Substitutions in an antibody Fv against a Rieske domain-containing protein

The target was a Rieske domain-containing protein from Pseudomonadota, or possibly one domain of it.

Target sequence: MSFERGIVLAQLDALQDPGALVVVPHPDEPFASILLTRKGDRIAAFRNKCPHAGYPLQRSDGRVMVQEGRYIVCAAHGASFGIEDGRCAGGPCNNGDALERIAIVVRDGVVRVA

Starting Fv: VH: QVQLQESGPGLVKPSETLSLTCTVSGGSISSSRFYWGWIRQPPGKGLEWIGSIDYSGSANYNPSLKSRVTISVDTSKNQFSLKMNSMTAADTAVYYCAREVKPKGFFGRRPDERYVAYWGQGTLVTVSS VL: QSALTQPPSVSGAPGQRVAISCTGSSANIGAGNLVHWYQQLPRTAPKLLIYGDGLLLSGVPDRFSGSQSGTSASLVITGLQPEDEADYFCQSWDDSLNIIVFGTGTKVTVL

Folding the sequences together gives this model.
Amino acid sequence: MSFERGIVLAQLDALQDPGALVVVPHPDEPFASILLTRKGDRIAAFRNKCPHAGYPLQRSDGRVMVQEGRYIVCAAHGASFGIEDGRCAGGPCNNGDALERIAIVVRDGVVRVA
Amino acid sequence: QVQLQESGPGLVKPSETLSLTCTVSGGSISSSRFYWGWIRQPPGKGLEWIGSIDYSGSANYNPSLKSRVTISVDTSKNQFSLKMNSMTAADTAVYYCAREVKPKGFFGRRPDERYVAYWGQGTLVTVSS
Amino acid sequence: QSALTQPPSVSGAPGQRVAISCTGSSANIGAGNLVHWYQQLPRTAPKLLIYGDGLLLSGVPDRFSGSQSGTSASLVITGLQPEDEADYFCQSWDDSLNIIVFGTGTKVTVL
Repeated sequence: MSFERGIVLAQLDALQDPGALVVVPHPDEPFASILLTRKGDRIAAFRNKCPHAGYPLQRSDGRVMVQEGRYIVCAAHGASFGIEDGRCAGGPCNNGDALERIAIVVRDGVVRVA
Repeated sequence: QVQLQESGPGLVKPSETLSLTCTVSGGSISSSRFYWGWIRQPPGKGLEWIGSIDYSGSANYNPSLKSRVTISVDTSKNQFSLKMNSMTAADTAVYYCAREVKPKGFFGRRPDERYVAYWGQGTLVTVSS
Repeated sequence: QSALTQPPSVSGAPGQRVAISCTGSSANIGAGNLVHWYQQLPRTAPKLLIYGDGLLLSGVPDRFSGSQSGTSASLVITGLQPEDEADYFCQSWDDSLNIIVFGTGTKVTVL
């Protein structure tokens, strides 16, 4: 469940703005992955697990759908979440559902687990 | 984090047997998810999978090498080993030990088989008189 | 003996796109088995770069992508950078032989 503090997730300048990127922190656990999001200076990280049915959010090509620069859309069933706060914004997720936030720090252009 | 370290002689005479050991630290050999493999790479060439073994001692081998290869595991020492008989100059290569993983099941993803999650740093074995 | 077929080399200038093919058979990629990609920097061990279906290991920039269809797979690097110069290997599982199979390897050169 938890990720070790200090794990490098991405270089900041490698994140699209706005954008989202799924990364695999541990080679042993390809499906224990983290969803990174960026909008301007706001960087967020979430556990890559849709609260609706537990599916990963990315498409089969590893890419995450970002709609209108504002929403992350789960590839499995179309649930949408706010790109900054991860809260359910539509589709089959319930009001009050949210992606599980992972604490991060951004230092010297590097995004790491806090 | 798991670390894999190869040990053994760097020089082997033709027709002799290569014996390498991989010491595993930062993790246990005893798990049904993990397979412990050997992979080699002749200088300037590609990767050749030699074989792997699980913690119970069940091994499988590259058919092209099977007749002269034995892989073994010693769970009490957290080690696994490679023996390769009848070495020739063509067997000169960097030898890597590796942890192979069969991932846990996951919703909405295709079934998967083994892949190599971690590699040792490699050890050069030269076959020369 | 089985190997997945890759071009021996590809090259591109910084900023360009390169693609590396990986061709297998009905016994491996064509059986629906995932294709994984490894990066081997000069004088180092290979390292898992992409777990099948395009899942990037952490720290891998999103200019790397992987895909597969039928009996083939592809690794694409967009916005090519000097640090991408390395050998790249695909890998799958072969159902008929019950073994791991590697691709023949591709050297990426950045001009």

The site was mostly loop, taking in target Val24 to Phe31 and Ala53 to Gly62, along with strand residues around Leu9 and Val23. Antibody residues are marked HC (heavy chain) or LC (light chain) and numbered sequentially along each chain; unmarked residues belong to the target. All structures and binding outcomes here were predicted by computer rather than measured.

The first trial made HC Gly108Ile and HC Tyr115Trp in the starting design, the initial baseline. The glycine had grazed Tyr55, while the tyrosine hydrogen-bonded to the Pro27 backbone and rested on Pro30. Predicted binding was weaker. Tryptophan kept both contacts, but isoleucine found no steady partner. Although HC Lys104 gained a salt bridge to Glu29, HC Pro103 and HC Phe106 lost their packing, suggesting that CDR-H3 had shifted.

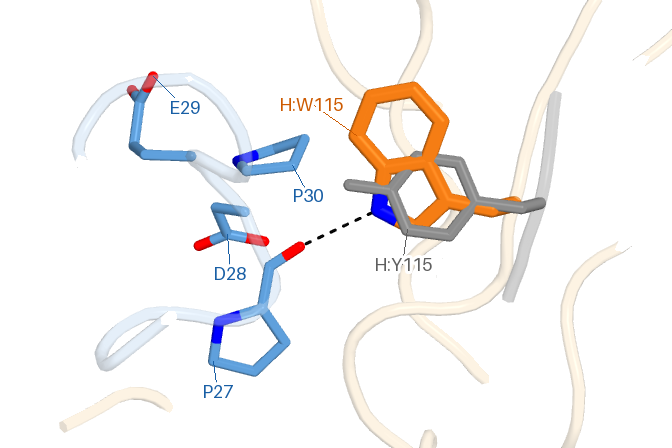
HC Tyr115Trp beside target Pro27 to Pro30, with the old side chain gray, the new one orange and target residues blue. Each close-up shows one of several predicted models, with close polar atoms joined by dashes; the text counts only contacts that most of the models share.

Next came HC Arg33Tyr and HC Pro103Phe. The arginine had formed a salt bridge with Glu29 and a hydrogen bond to the Asp28 backbone; the proline lay against Pro30. The predicted loss was large, and the complex could not be placed reliably. Removing a positive charge from beside two acids was a plausible cause.

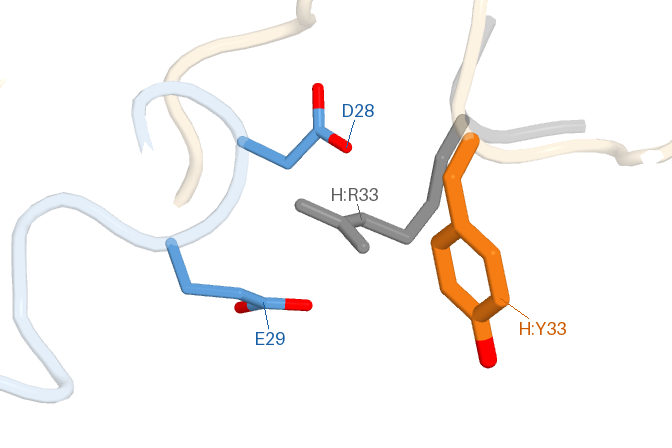
HC Arg33Tyr, overlaid on the earlier pose, near target Asp28 and Glu29.

The third trial paired LC Tyr51Val with LC Ser58Tyr. The framework tyrosine had covered Pro30 and Phe31. The serine, in CDR-L2, sat against Leu9 and Val23, hydrogen-bonded to the Val8 backbone and paired its own backbone with Val24. This variant was predicted to bind far more weakly. There was no dependable structure to inspect, though a ring may have been too bulky where the backbones met.

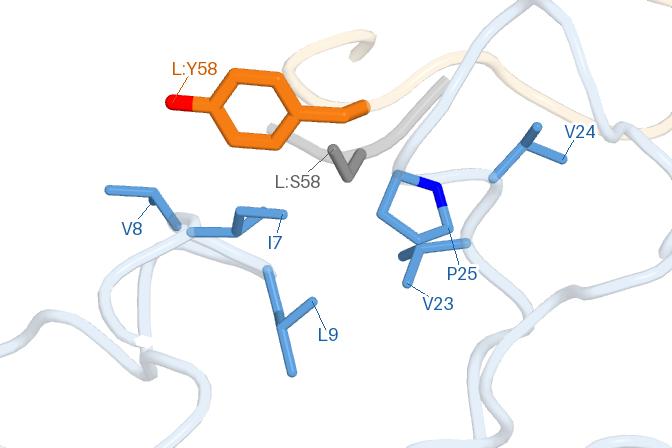
LC Ser58Tyr among target Val8, Leu9, Val23 and Val24.

The fourth trial changed the same serine by LC Ser58Ala, while HC Phe107Pro removed a ring that had leaned on Tyr55. Predicted binding was stronger, and the pair entered the baseline. Alanine gave up the Val8 hydrogen bond but kept the other contacts, and proline made no lasting contact. A methyl group may have suited the nonpolar surroundings better than a hydroxyl, but the contacts alone did not explain the gain.

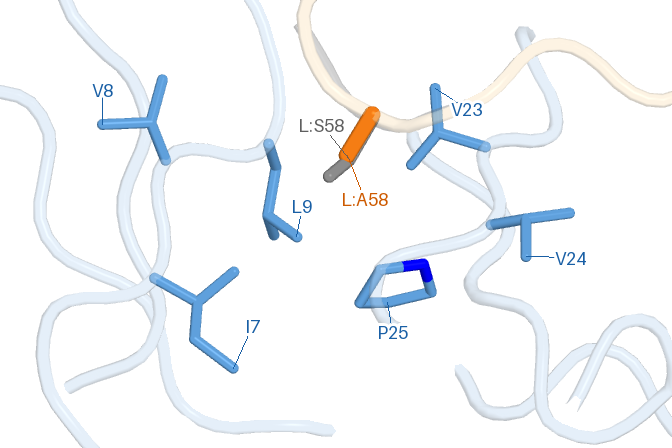
LC Ser58Ala with target Val8, Leu9, Val23 and Val24.

The fifth trial combined the reversion HC Pro107Phe with HC Asp112Tyr, LC Tyr51Ile and LC Leu57Ile. The proline had been idle and the aspartate only brushed Phe31; the tyrosine touched Pro30 and Phe31, and the leucine Val24 and Pro27. The result was a predicted gain, and all four were carried forward. HC Phe107 met Gly54 and Tyr55, HC Tyr112 covered Pro30 and Phe31, and LC Ile51 lay on Pro27 and Pro30. LC Ile57 kept the leucine's partners, while LC Leu55 left Gln58. Fuller burial of the target's nonpolar loop residues probably helped, though no substitution could be credited alone.

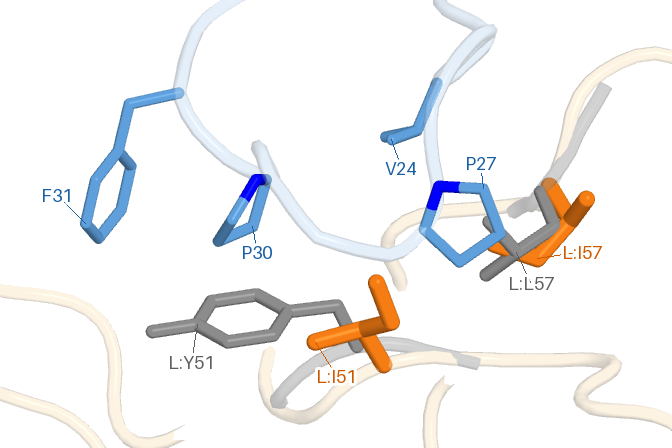
LC Leu57Ile and LC Tyr51Ile near target Val24, Pro27, Pro30 and Phe31.

The sixth trial made HC Phe34Trp, HC Phe107Pro, HC Tyr115Trp and HC Tyr118Phe. The old rings had contacted, respectively, Asp28; Gly54 and Tyr55; the Pro27 backbone; and Pro27 and Asp28. Predicted binding fell sharply. HC Trp34 scarcely reached Asp28 and HC Tyr112 lost Phe31, yet the other three new residues all touched the target, and fresh contacts appeared elsewhere. So large a loss had no clear structural explanation.

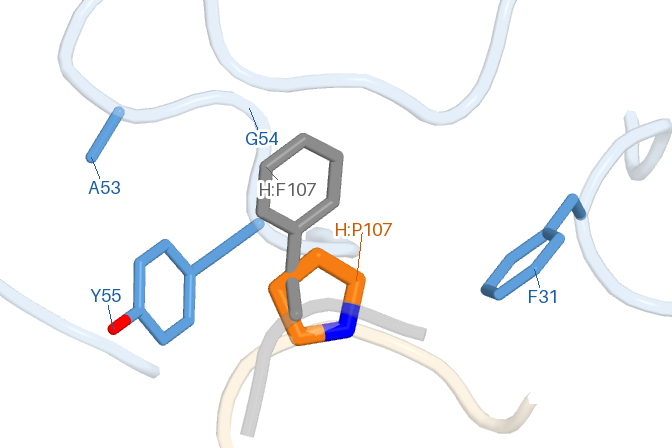
HC Phe107Pro beside target Phe31, Gly54 and Tyr55.

HC Phe34Glu and LC Ala58Leu followed, replacing the ring on Asp28 and the methyl against Leu9 and Val23. Together they were predicted to be very harmful. The glutamate put a negative charge close to Asp28. The leucine reached further, to Val8 and Pro25, but LC Gly59 lost its backbone hydrogen bond to Leu9, and HC Arg33 lost its bond to Asp28. Repulsion and crowding could both have contributed.

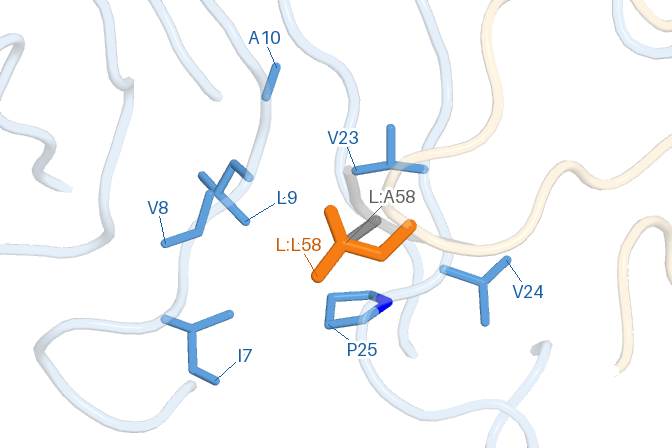
LC Ala58Leu among target Val8, Leu9, Val23 and Pro25.

The eighth trial joined HC Phe106Leu to LC Gly54Trp. The phenylalanine had rested on Phe31 and Pro56, and the glycine only skirted Asp61 and Gly62. Predicted binding was essentially unchanged, so the baseline stood. Tryptophan lay across Asp61 and Gly62 and hydrogen-bonded to the Ser60 backbone, while leucine hardly met Phe31. The effects may have cancelled, or both may have been small.

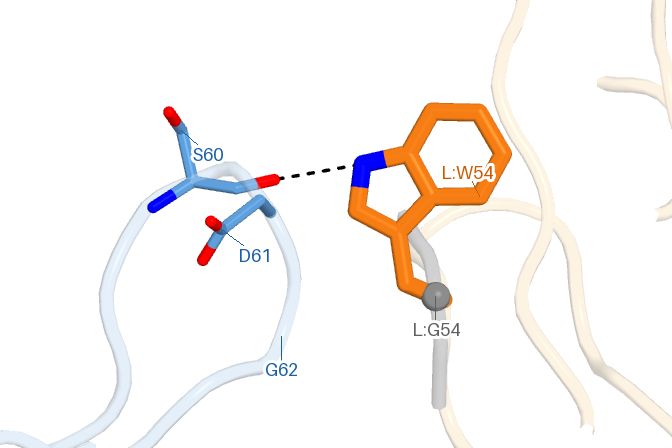
LC Gly54Trp next to target Ser60, Asp61 and Gly62.

HC Lys104Ile and HC Arg109Ser then replaced residues in glancing contact with Phe31 and Gln58, respectively. A predicted loss followed, even though isoleucine settled onto Pro30 and Phe31; serine had no stable partner. Both substitutions removed positive charge, so reduced long-range attraction to this acidic site was one possible reason.

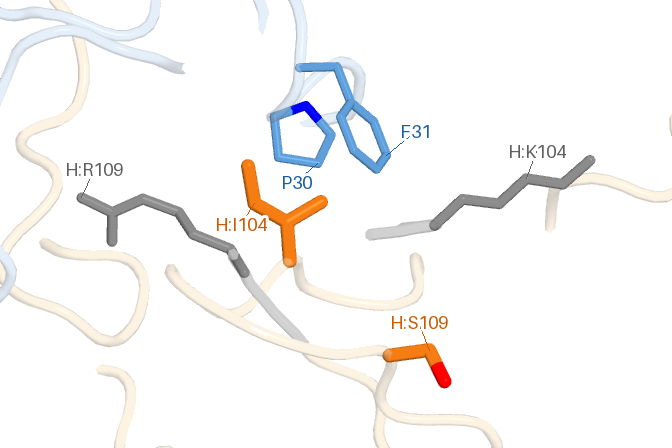
HC Lys104Ile and HC Arg109Ser with target Pro30 and Phe31, the old binder overlaid on the new pose.

The tenth trial made HC Phe106Pro, HC Tyr112Gly, HC Ala117Asp and LC Ala58Ser. Between them the two rings had covered Pro30, Phe31 and Pro56; the HC alanine touched Pro27 and Asp28, and the LC alanine Leu9 and Val23. Predicted binding was far weaker, with no trustworthy arrangement of the complex. Serine had been accommodated at the start, so losing the rings or placing an acid beside Asp28 seemed likelier causes.

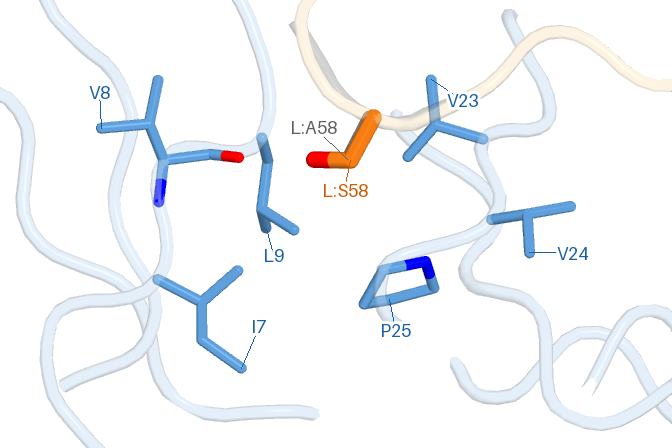
LC Ala58Ser, overlaid on the earlier pose, near target Leu9, Val23 and Val24.

The eleventh trial recombined HC Phe106Leu and LC Ala58Leu, altering the contacts with Phe31 and Pro56 and with Leu9 and Val23. It brought a large predicted loss. HC Leu106 retained Phe31, while LC Leu58 again added packing as the bond from LC Gly59 to Leu9 disappeared. Since HC Phe106Leu had been tolerated in the eighth trial, the likely culprit was the LC leucine wedging the backbones apart.

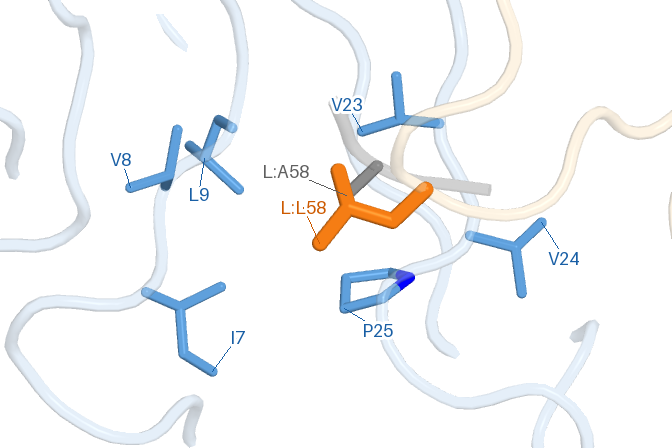
LC Ala58Leu with target Ile7 to Leu9 and Val23 to Pro25.

HC Arg33Ser and LC Ala58Val next changed the partner of Asp28 and Glu29, and that same methyl against Leu9 and Val23. The design was predicted to bind much more weakly. Serine held neither acid. Valine, like leucine, touched more of the target while LC Gly59 lost its bond to Leu9, suggesting that even a modest branched side chain was too big.

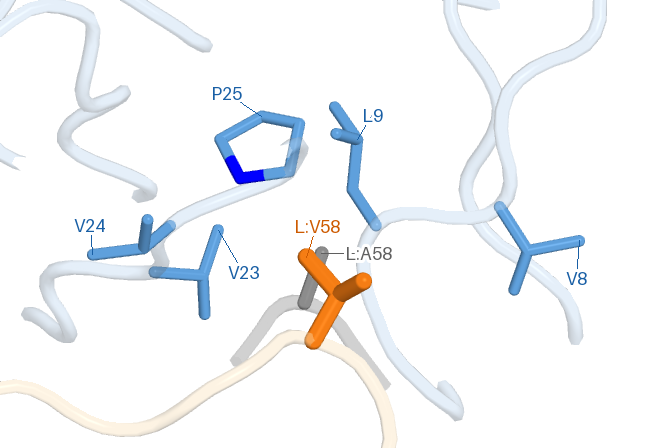
LC Ala58Val among target Leu9, Val23, Val24 and Pro25.

The thirteenth trial made HC Pro103Val and HC Phe106Met in CDR-H3, where proline had touched Pro30 and phenylalanine Phe31 and Pro56. This pair was predicted to bind more tightly and became the baseline. Valine spanned Pro30 and Phe31, and methionine kept Phe31. HC Arg109 gained a hydrogen bond to the Gln58 backbone, and LC Leu55 reached Val24 and Gln58. Less rigid residues may have let the loop settle more closely.

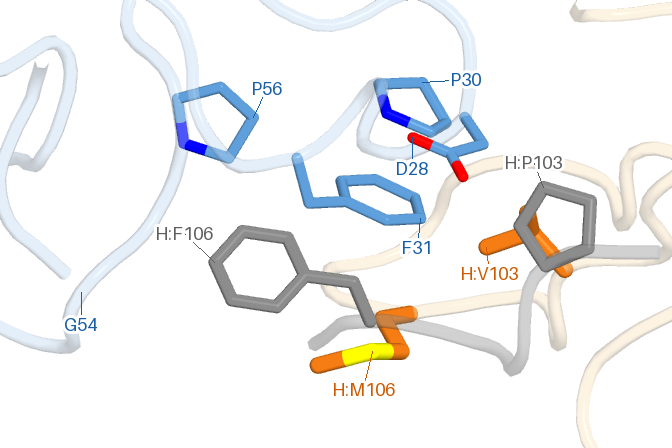
HC Pro103Val and HC Phe106Met near target Pro30, Phe31 and Pro56.

HC Arg33Glu and LC Ile51Phe then replaced the arginine holding Asp28 and Glu29 and the isoleucine on Pro27. Predicted binding dropped steeply. The new ring lay on Pro30 and Phe31, HC Val103 lost both, and the glutamate sat close to Glu29. Turning a salt bridge into a repulsion probably mattered, perhaps along with competition for the same nonpolar patch.

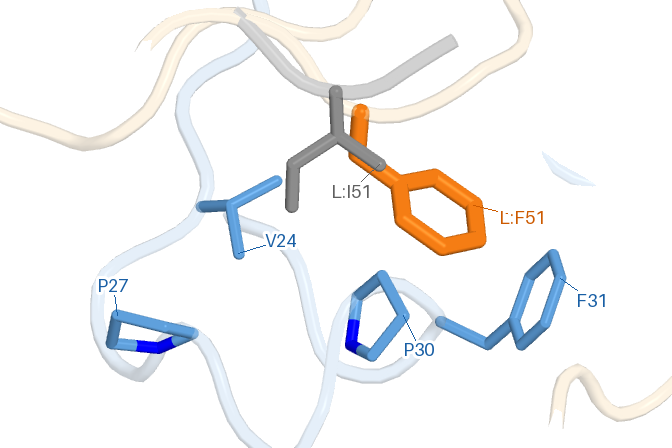
LC Ile51Phe beside target Val24, Pro27, Pro30 and Phe31.

The fifteenth trial paired HC Val103Tyr with HC Tyr115Val. The valine had covered Pro30 and Phe31, and the tyrosine had hydrogen-bonded to the Pro27 backbone. The predicted loss was large. HC Tyr103 kept only Phe31, while HC Val115 lost the hydrogen bond and just grazed Pro30. HC Phe107 and HC Arg109 also shed packing, suggesting a poorer seating of the whole loop.

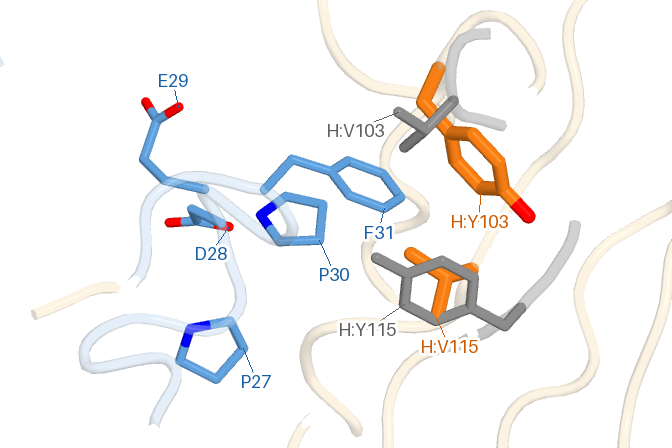
HC Val103Tyr and HC Tyr115Val along target Pro27 to Phe31.

The best design came from the thirteenth trial and was predicted to bind far more tightly than the start. It carried HC Pro103Val, HC Phe106Met, HC Asp112Tyr, LC Tyr51Ile, LC Leu57Ile and LC Ser58Ala.

Final Fv: VH: QVQLQESGPGLVKPSETLSLTCTVSGGSISSSRFYWGWIRQPPGKGLEWIGSIDYSGSANYNPSLKSRVTISVDTSKNQFSLKMNSMTAADTAVYYCAREVKVKGMFGRRPYERYVAYWGQGTLVTVSS VL: QSALTQPPSVSGAPGQRVAISCTGSSANIGAGNLVHWYQQLPRTAPKLLIIGDGLLIAGVPDRFSGSQSGTSASLVITGLQPEDEADYFCQSWDDSLNIIVFGTGTKVTVL

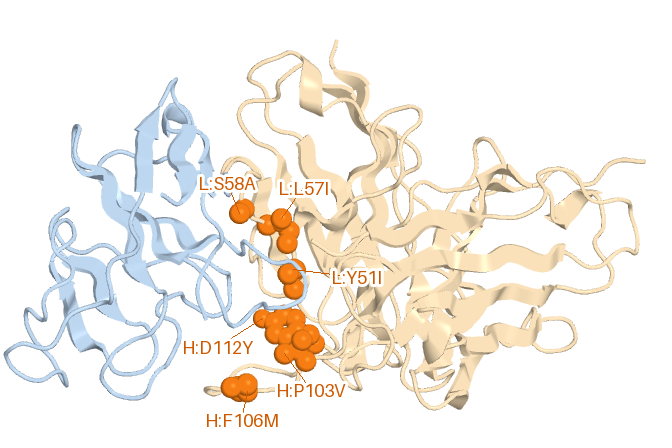
The whole final complex, with the target pale blue, the binder pale orange and side chains that differ from the start as orange spheres.

Because substitutions always came in groups, the preferences at single positions remained inferences. The predictions favored positive charge facing Asp28 and Glu29, supplied by HC Arg33 and the untested HC Arg99. They favored nonpolar cover for Pro27, Pro30 and Phe31, from aliphatic or flexible side chains at HC 103, HC 106, LC 51 and LC 57 and aromatic ones at HC 107 and HC 112, with HC Tyr115 hydrogen-bonding to the Pro27 backbone. At LC 58 they favored a residue as small as alanine, leaving the LC backbone free to pair with both Val24 and Leu9. They argued against acids near Asp28 and Glu29, against stripping positive charge from CDR-H3, and against bulk at LC 58 that added packing at the expense of a backbone hydrogen bond.